# A nanobody against the basic face of an RNase P protein

The target has a single tryptophan, and it sits on a helix among arginines and a lysine, a greasy patch in a strongly positive neighborhood. The protein is the Ribonuclease P protein component from Actinomycetota, part of the enzyme that trims precursor tRNAs.

Target sequence: MAGPGEGNPSRPRRKRRRLSRSGEFDKVYREGKSHASRHLVVYSFPRTGDGEEPRLGISVGRKVGGAVDRNRVKRLLREAFWATVGELPTGYDFVIVARPAAGALAAEEGERGIATALAEVLEGAGLAGGAPS

That tryptophan is Trp82. Around it lie Arg75, Arg78 and Lys74, with Glu79 as a nearby negative charge. Beside the helix runs a strand from Leu56 to Gly61, and beyond it a second helix carries Arg21, Phe25, Asp26 and Tyr29.

The binder is a nanobody, numbered here sequentially along its chain.

Starting binder sequence: QVQLQESGGGLVQPGGSLRLSCAASGDTFNITDMGWYRQAPGHQRELVAVKRSDGSAEYTESVKGRFTISRDNARKMVYLQMNSLKPEDTAVYYCNAEQTYGDGDHEISIYYWGQGTQVTVSS

The predicted pose of the binder on its target:
């Protein structure tokens, strides 16, 4: 009866309940359509609701840098995203994940560099121009 | 999750005042920043003011000294007092809130918007 992997099966883990994630944004991150560039990954997922303005989540992990660096990247991404929101499909949720290279980009090129990287990843994902599929 | 409802917009003469209000409802756990953006036709949406959970505030340069942001955390309200209004302040004003989830390694900041309220300063 000893099948493959019997020796040490995964134990059930205690779940974390106090700071539960938003189910919808967690779903976008895990199940949405994605496109990666050097600096950013964009995830998109159609909402079951009607053509409302896009919703945004931003994730900036520790590999991007220290707290100051992470907050700068987050701020620049937020501002760049909302500056171009009218060109994105309605009725979608988006998660933008900063890759480690985004920290150096923000430090070296600031607002312009981040905005360019965002535009490039959105274009590569087929999301620029406001034409939803 | 979080819904935001603005009020207080309208038509006002140059030099006049308006007070915008925004109420947050729904799952308001761990709302960190609340604030206001605005967008005029043909322009990008821009930050106007933000009130952080630690009580600090930040304003865009063009409104400093004229606009005051305040926040009532118990009622989940944010306000924008707009004085000395100018025609260039004409825009749709959007309430914005940041909510943060996660355990440090997988933290996500989620942004919510109201439907917007029109402010028109007649010339």
């Amino acid at each position: 009866m000893a099948g493959p992997g019997e020796g040490n099966p995964s134990r059930p883990r205690r779940k974390r309940r106090r700071l539960s994630r938003s189910g919808e944004f967690d779903k976008v991150y895990r199940e949405g359509k994605s496109h990666a560039s050097r600096h950013l990954v964009v995830y998109s997922f159609p909402r079951t609701g009607d053509g409302e303005e896009p919703r945004l989540g931003i994730s900036v992990g520790r590999k991007v840098g220290g707290a100051v660096d992470r907050n700068r990247v987050k701020r620049l991404l937020r501002e760049a995203f909302w500056a171009t929101v009218g060109e994105l499909p309605t009725g979608y949720d988006f998660v933008i994940v900063a890759r480690p290279a985004a920290g150096a980009l923000a430090a070296e090129e600031g607002e312009r560099g981040i905005a360019t990287a965002l535009a490039e990843v959105l274009e590569g994902a087929g999301l620029a121009g406001g034409a939803p599929s | 999750q979080v819904q935001l409802q603005e009020s207080g917009g309208g038509l006002v003469q140059p030099g006049g005042s308006l007070r915008l209000s925004c109420a947050a409802s729904g799952d308001t756990f761990n709302i960190t920043d609340m604030g206001w953006y605005r967008q005029a036709p043909g322009h990008q949406r821009e930050l106007v003011a933000v009130k952080r959970s630690d009580g600090s505030a930040e304003y865009t340069e063009s409104v400093k000294g004229r606009f005051t942001i305040s926040r009532d955390n118990a009622r989940k309200m944010v306000y924008l007092q707009m004085n000395s209004l100018k025609p260039e302040d004409t825009a749709v004003y959007y309430c914005n809130a940041e909510q943060t989830y996660g355990d440090g390694d997988h933290e996500i900041s989620i942004y919510y918007w109201g439907q917007g309220t029109q402010v028109t300063v007649s010339s």

In the starting model, its long CDR3 loop lies along the target's strand, pairing backbone to backbone at Leu56 and Ile58, while the framework residue Trp113 rests against Trp82. Nothing here was measured at the bench: the structures are computed, and each effect on binding was called from how a structure prediction model rated the interface. In every round, mutations were tried on the best design so far, the parent sequence.

## Arg52Tyr and Asp103Arg

Arg52 sits in CDR2 and Asp103 in CDR3. Neither had a steady contact with the target in the starting model. Together, the two mutations were predicted to boost affinity for the target, and both were carried forward.

Tyr52 now stacked against the target's Arg75, while Arg103 still had no steady partner. A likely reason is that an aromatic ring suits an arginine-rich surface better than another positive charge does, though the pair was tested only together.

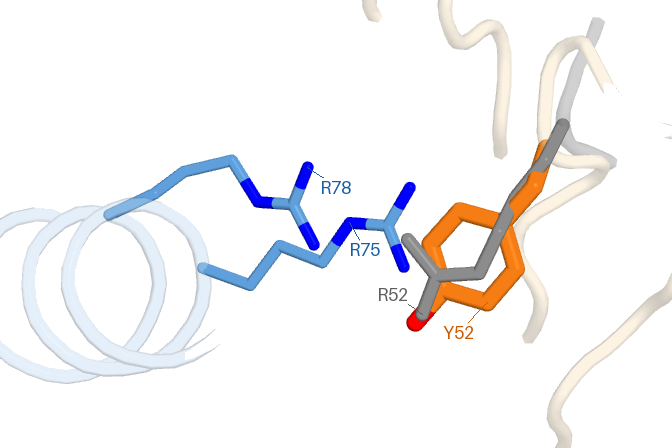
Arg52Tyr in close-up, old side chain in gray, new one in orange and the target's Arg75 and Arg78 in blue, with the old binder laid onto the new pose. These views use one predicted model apiece and draw its polar contacts as dashes; some don't hold up in repeat predictions, and the text doesn't count them.

## Phe29Ser and Ala57Pro

Phe29 belongs to CDR1 and Ala57 to CDR2, and neither touched the target steadily. The binder was changed at both positions, and what followed for binding, by prediction, was impairment. The parent sequence stayed as it was.

Neither Ser29 nor Pro57 picked up a steady contact, so the contacts don't explain the drop. Proline does restrict a backbone, which may have mattered here.

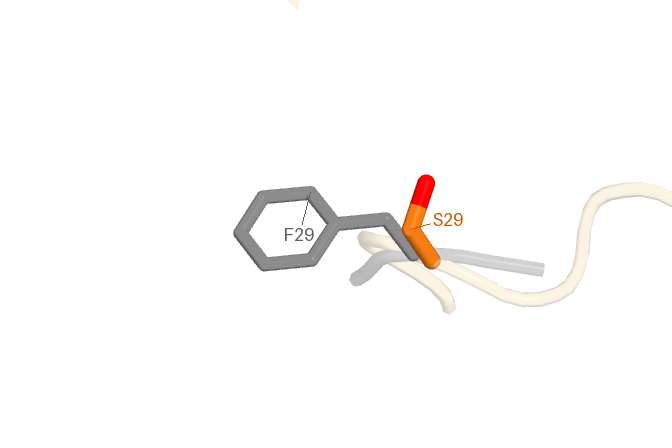
Phe29Ser in close-up, with no target residue near enough to be drawn.

## Ser109Met

Ser109, in CDR3, paired through its backbone with the target's Ile58, and its side chain hydrogen-bonded to Lys74. Grafting Ser109Met onto the parent sequence was predicted to loosen its grip on the target, so serine stayed.

The backbone pairing survived, and Met109 packed against Ile58, Val60 and Lys74. The hydrogen bond to Lys74 was gone, however, and elsewhere the binder's Asp27 lost its salt bridge with Arg21. The likely reason is that methionine offers lysine only an apolar surface where serine offered a polar one.

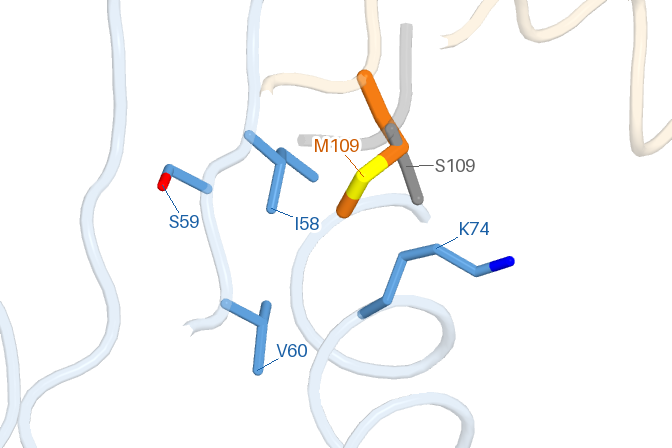
Ser109Met in close-up, beside the target's Ile58, Ser59, Val60 and Lys74.

## Glu58Thr

Glu58 sits in CDR2, where its negative charge came close to the target's Glu79. Glu58Thr tended, in the model's prediction, to improve binding, and it joined the parent sequence.

Thr58 made no steady contact of its own. Its benefit probably came from removing a repulsion between like charges. Other contacts shifted too: the binder's Glu98 gained a salt bridge with Arg78, Gln1 a hydrogen bond to Arg21, and Ile110 packing on Arg21, while Asp27 lost its salt bridge with Arg21.

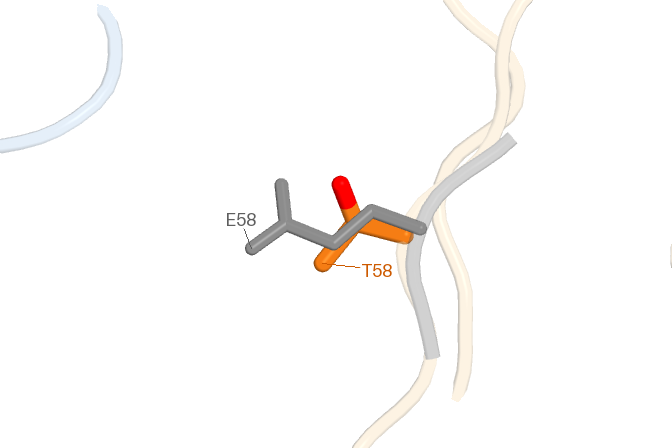
Glu58Thr in close-up, with no target residue near enough to be drawn.

## Asp33Val and Ser109His

Asp33, in CDR1, formed salt bridges with the target's Arg75 and Arg78. Ser109 still paired with Ile58 and hydrogen-bonded to Lys74. After both mutations, the predicted affinity for the target was much lower, and neither was kept.

Val33 touched nothing steadily. His109 kept the backbone pairing and packed on Lys74, but without the hydrogen bond. The whole pose shifted, and Tyr52 came away from Arg75. Losing a negative charge that faced two arginines is a plausible cause, but the round can't separate the two changes.

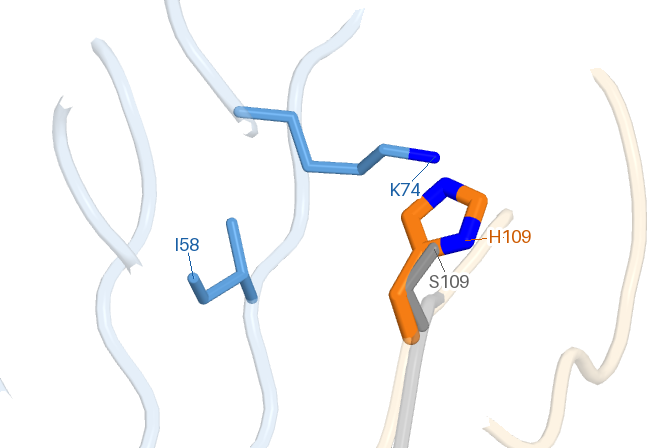
Ser109His in close-up, beside the target's Ile58 and Lys74.

## Phe29Asn and Gly104Met

Phe29 had no steady contact, and Gly104, in CDR3, only grazed the target's Val60 and Arg62. This pair was predicted to compromise affinity for the target severely, and the parent sequence was left alone.

Asn29 stayed out of contact and Met104 made only a slight touch on Arg62. Nearby, the binder's Glu107 lost a backbone hydrogen bond to Ser59 and Ile108 lost its packing on Phe25, yet Arg103 gained a salt bridge with Asp26. With gains and losses mixed, the contacts don't account for so large a fall.

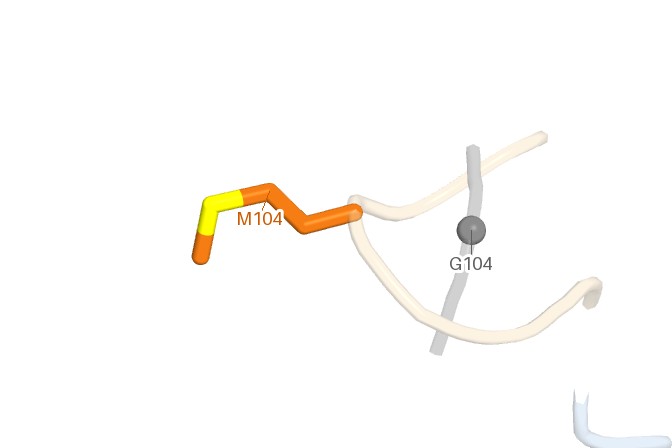
Gly104Met in close-up, the old binder laid onto the new pose, with no target residue near enough to be drawn.

## Tyr52Glu and Tyr112Asp

Here two aromatic residues were exchanged for acids. Tyr52 packed on the target's Arg75, and Tyr112, in CDR3, packed on Arg21. What followed for binding was, by prediction, a severe impairment, and both tyrosines stayed.

The acids did find their partners: Glu52 formed a salt bridge with Arg75, and Asp112 one with Arg21. The inference is that, for this pair, the new charge pairing didn't make up for the aromatic surface that was lost.

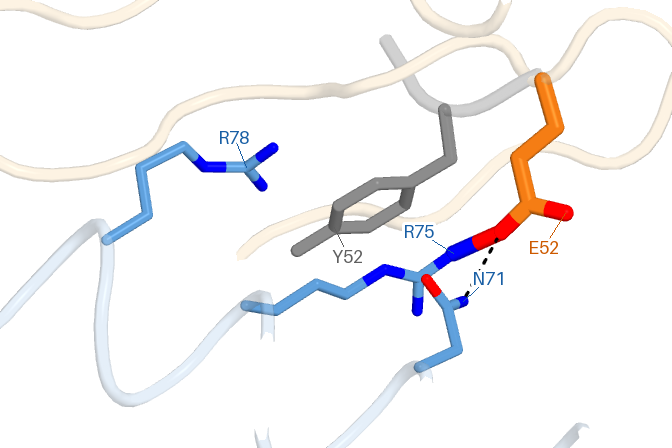
Tyr52Glu in close-up, beside the target's Asn71, Arg75 and Arg78.

## Phe29Ser

This mutation now came alone, at a CDR1 position with no steady contact. Grafting it onto the parent sequence was predicted to leave its grip on the target about unchanged, and it wasn't adopted.

Ser29 also touched nothing steadily, and the only listed loss was Gln1's hydrogen bond to Arg21. A side chain that isn't in the interface can plausibly change without much effect.

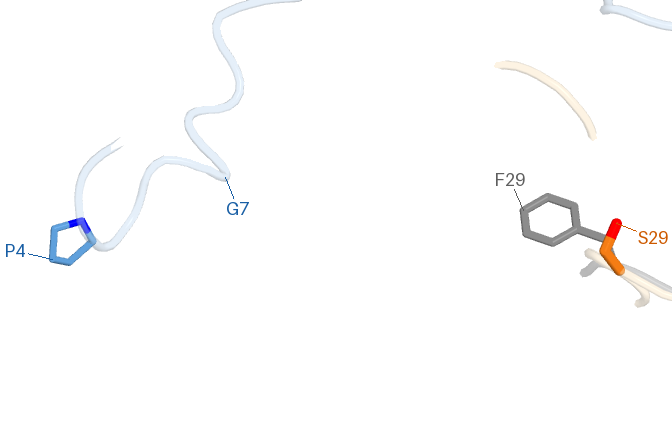
Phe29Ser in close-up, near the target's Pro4 and Gly7.

## Phe29Ser and Gly102Pro

The same serine returned, this time with a proline at Gly102 in CDR3. Neither original residue had a steady contact. The combination tended, in the prediction, to improve binding, and both mutations entered the parent sequence.

Neither new residue touched the target steadily, but their neighbor Tyr101 gained hydrogen bonds to Asp26 and to the backbone of Ser22. Since Phe29Ser alone had made little difference to the same parent, the gain probably depended on Gly102Pro. Proline is more rigid than glycine and may have steadied the loop.

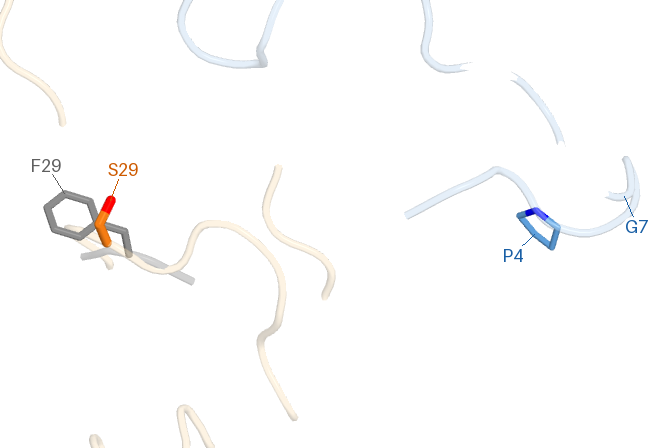
Phe29Ser in close-up, near the target's Pro4 and Gly7.

## Tyr52Trp and Tyr111Leu

Tyr52 packed on Arg75. Tyr111, in CDR3, lay across the target's Leu56, Ile58, Arg78 and Trp82, with its backbone hydrogen-bonded to Arg21. After the two mutations, the predicted affinity for the target was far lower, and both were dropped.

Trp52 still packed on Arg75. Leu111 reached only Leu56 and Arg78, though its backbone paired with Leu56. That points to the missing aromatic ring at 111 as the likelier problem, without proving it.

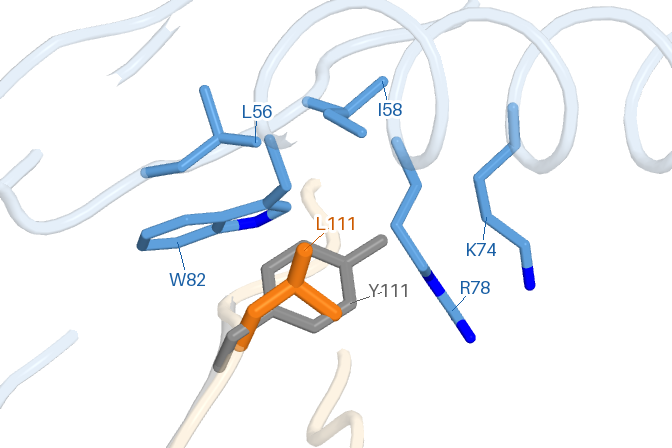
Tyr111Leu in close-up, beside the target's Leu56, Ile58, Lys74, Arg78 and Trp82.

## Asp33Glu and His106Trp

Asp33 held Arg75 and Arg78 through salt bridges. His106, in CDR3, used its side chain to hydrogen-bond to Ser59 and to the backbone of Gly61, and packed on Val60 and Gly61. The pair was predicted to compromise affinity for the target badly, and the parent sequence didn't change.

Glu33 kept only the salt bridge with Arg78. Trp106 packed on Ser59, Val60, Gly61 and Val97 but lost both hydrogen bonds, and the binder's Glu98 let go of Lys74 and Arg78. Perhaps the larger apolar surface couldn't replace those polar contacts; which mutation did more harm is unclear.

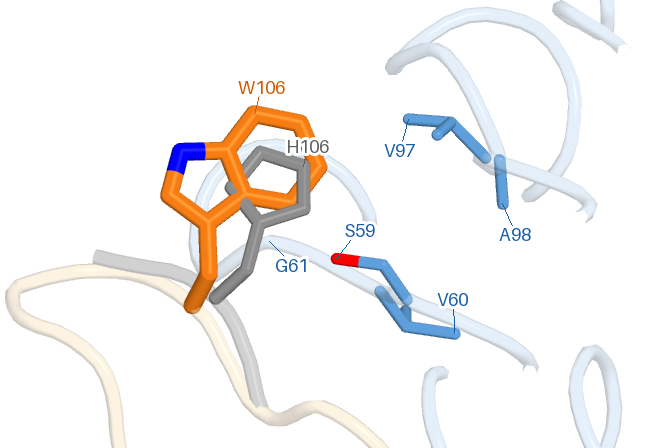
His106Trp in close-up, beside the target's Ser59, Val60, Gly61, Val97 and Ala98.

## Val50Thr and Tyr111Phe

Val50, in CDR2, only skimmed Arg78, while Tyr111 covered Leu56, Ile58, Arg78 and Trp82. With both changed, what followed for binding was a predicted impairment, and neither was kept.

Thr50 skimmed Arg78 just as valine had. Phe111 kept its backbone hydrogen bond to Arg21 and most of its packing but lost contact with Trp82, and the framework's Tyr37 lost its hydrogen bond to Glu79. Losing the tyrosine's hydroxyl may be to blame, though this round can't isolate it.

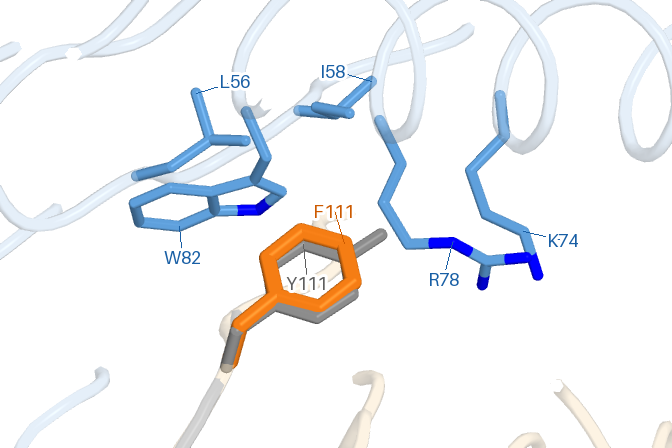
Tyr111Phe in close-up, beside the target's Leu56, Ile58, Lys74, Arg78 and Trp82.

## Arg103Lys and Asp105Asn

By now Arg103 formed a salt bridge with the target's Asp26 and packed on Tyr29, while Asp105 paired through its backbone with Arg62. Grafting both mutations onto the parent sequence was predicted to leave its grip on the target about the same, so the original pair stayed.

Lys103 kept the salt bridge but not the packing on Tyr29, and Asn105 kept the backbone pairing. The simplest reading is that the positive charge at 103 was preserved, and that the pairing at 105 doesn't need a charged side chain.

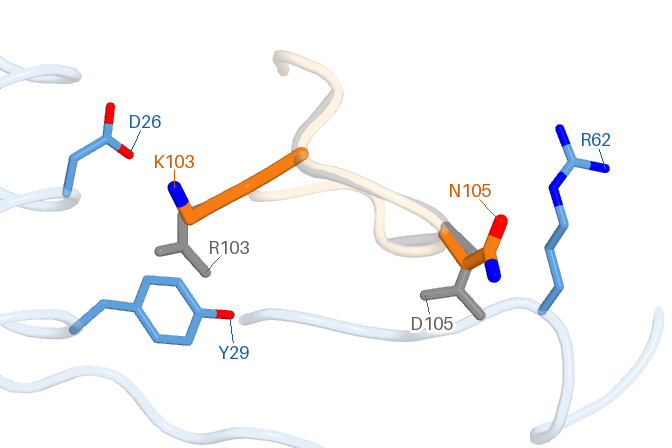
Asp105Asn and Arg103Lys in close-up, beside the target's Asp26, Tyr29 and Arg62.

## Asp105Val and Tyr111Leu

Asp105 supplied the backbone pairing with Arg62, and Tyr111 its broad packing around Arg78 and Trp82. Changing both tended, by prediction, to worsen binding greatly, and the parent sequence stood.

The model couldn't place this version reliably, so there are no new contacts to interpret. Both replacements remove polar groups and one removes an aromatic ring, but the blame can't be divided.

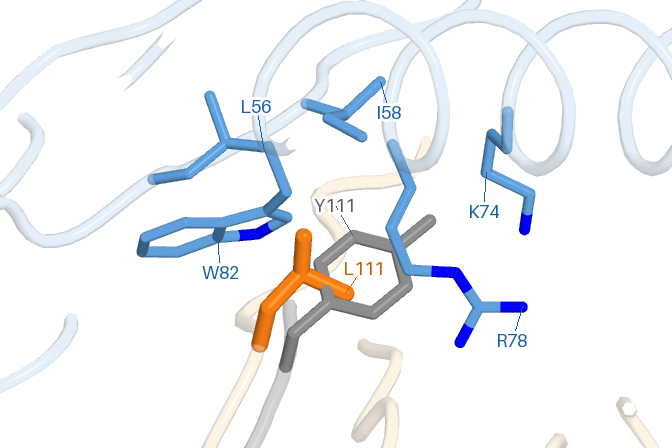
Tyr111Leu in close-up, beside the target's Leu56, Ile58, Lys74, Arg78 and Trp82.

## Arg103Ala and Asp105Glu

Arg103 bridged to Asp26 and packed on Tyr29, and Asp105 paired with Arg62 through its backbone. After this double change, the predicted affinity for the target was lower, and it was set aside.

Ala103 touched nothing steadily. Glu105 kept the backbone pairing and added a salt bridge with Arg62, which evidently wasn't enough. The lost positive charge opposite Asp26 is a likely cause.

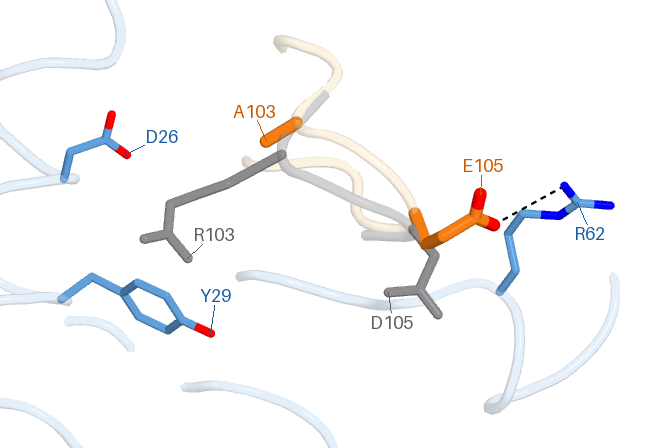
Asp105Glu and Arg103Ala in close-up, beside the target's Asp26, Tyr29 and Arg62.

## Tyr111Phe

This time the loss of the hydroxyl was tested alone, on the tyrosine that packed against Leu56, Ile58, Arg78 and Trp82. It was predicted to compromise affinity for the target, and tyrosine stayed.

Phe111 again lost its contact with Trp82 while keeping the rest of its packing and its backbone hydrogen bond. Glu98 also lost its salt bridge with Arg78. The ring alone seems not to be enough; the polar hydroxyl probably helps in this mixed setting.

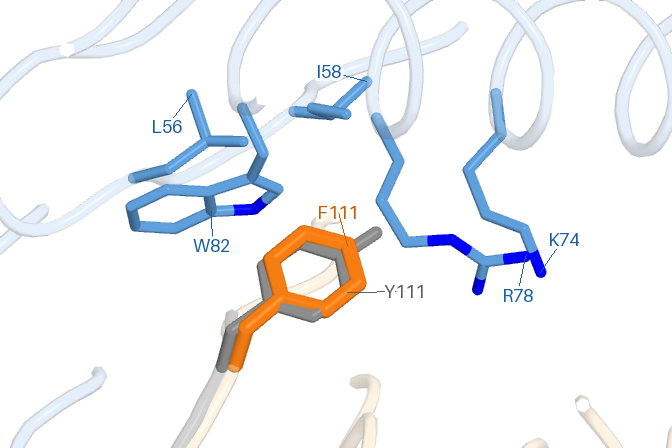
Tyr111Phe in close-up, beside the target's Leu56, Ile58, Lys74, Arg78 and Trp82.

## Arg103Asp

Arg103, with its salt bridge to Asp26 and its packing on Tyr29, was changed to the opposite charge. What followed for binding was, again by prediction, impairment, and arginine was retained.

Asp103 only brushed Tyr29, and Tyr101 lost its hydrogen bond to Asp26. The likely reason is simple: an acid was placed near an acid.

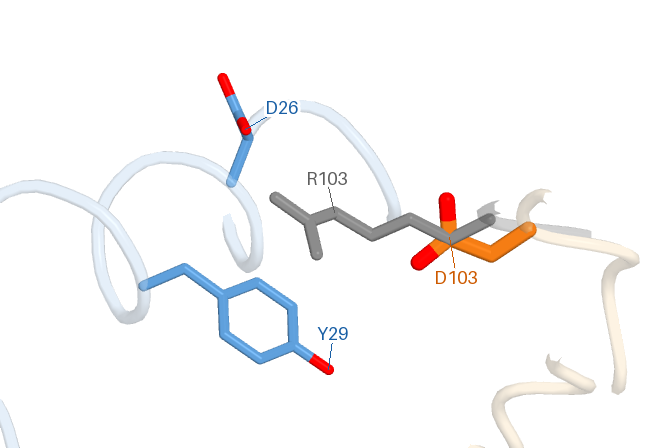
Arg103Asp in close-up, beside the target's Asp26 and Tyr29.

## The best design

The best design overall was the parent sequence set by Phe29Ser and Gly102Pro, which also carries Arg52Tyr, Asp103Arg and Glu58Thr. Its predicted binding is far better than that of the starting design.

Final binder sequence: QVQLQESGGGLVQPGGSLRLSCAASGDTSNITDMGWYRQAPGHQRELVAVKYSDGSATYTESVKGRFTISRDNARKMVYLQMNSLKPEDTAVYYCNAEQTYPRGDHEISIYYWGQGTQVTVSS

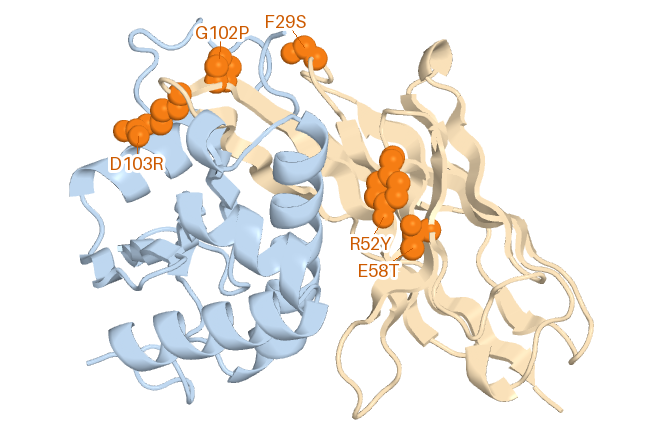
The whole final complex, target in pale blue and binder in pale orange, with the side chains that differ from the start as orange spheres.

## What this target wants from a binder

The predictions favor a CDR3 that runs along the strand from Leu56 to Gly61, with side chains matched to the charges on either side. Position 111 has the clearest demand: tyrosine, since phenylalanine alone was worse and leucine appeared only in pairs that fared far worse. Position 103 wants a positive charge facing Asp26. Lysine seemed tolerable there, and aspartate is to be avoided.

Position 109 favors a small polar residue near Lys74 over methionine. At 52, a tyrosine over Arg75 is favored, though its alternatives were tested only in pairs. Aspartate at 33 facing the arginines, and histidine at 106 along the strand, look worth keeping, with the same caution.

Away from direct contact, the predictions favor keeping acids away from Glu79, as at position 58, and suggest that proline can help at 102. Position 29 tolerates serine. The broad lesson is to answer the target's arginines with both acids and aromatic rings, and not to trade one for the other without testing it.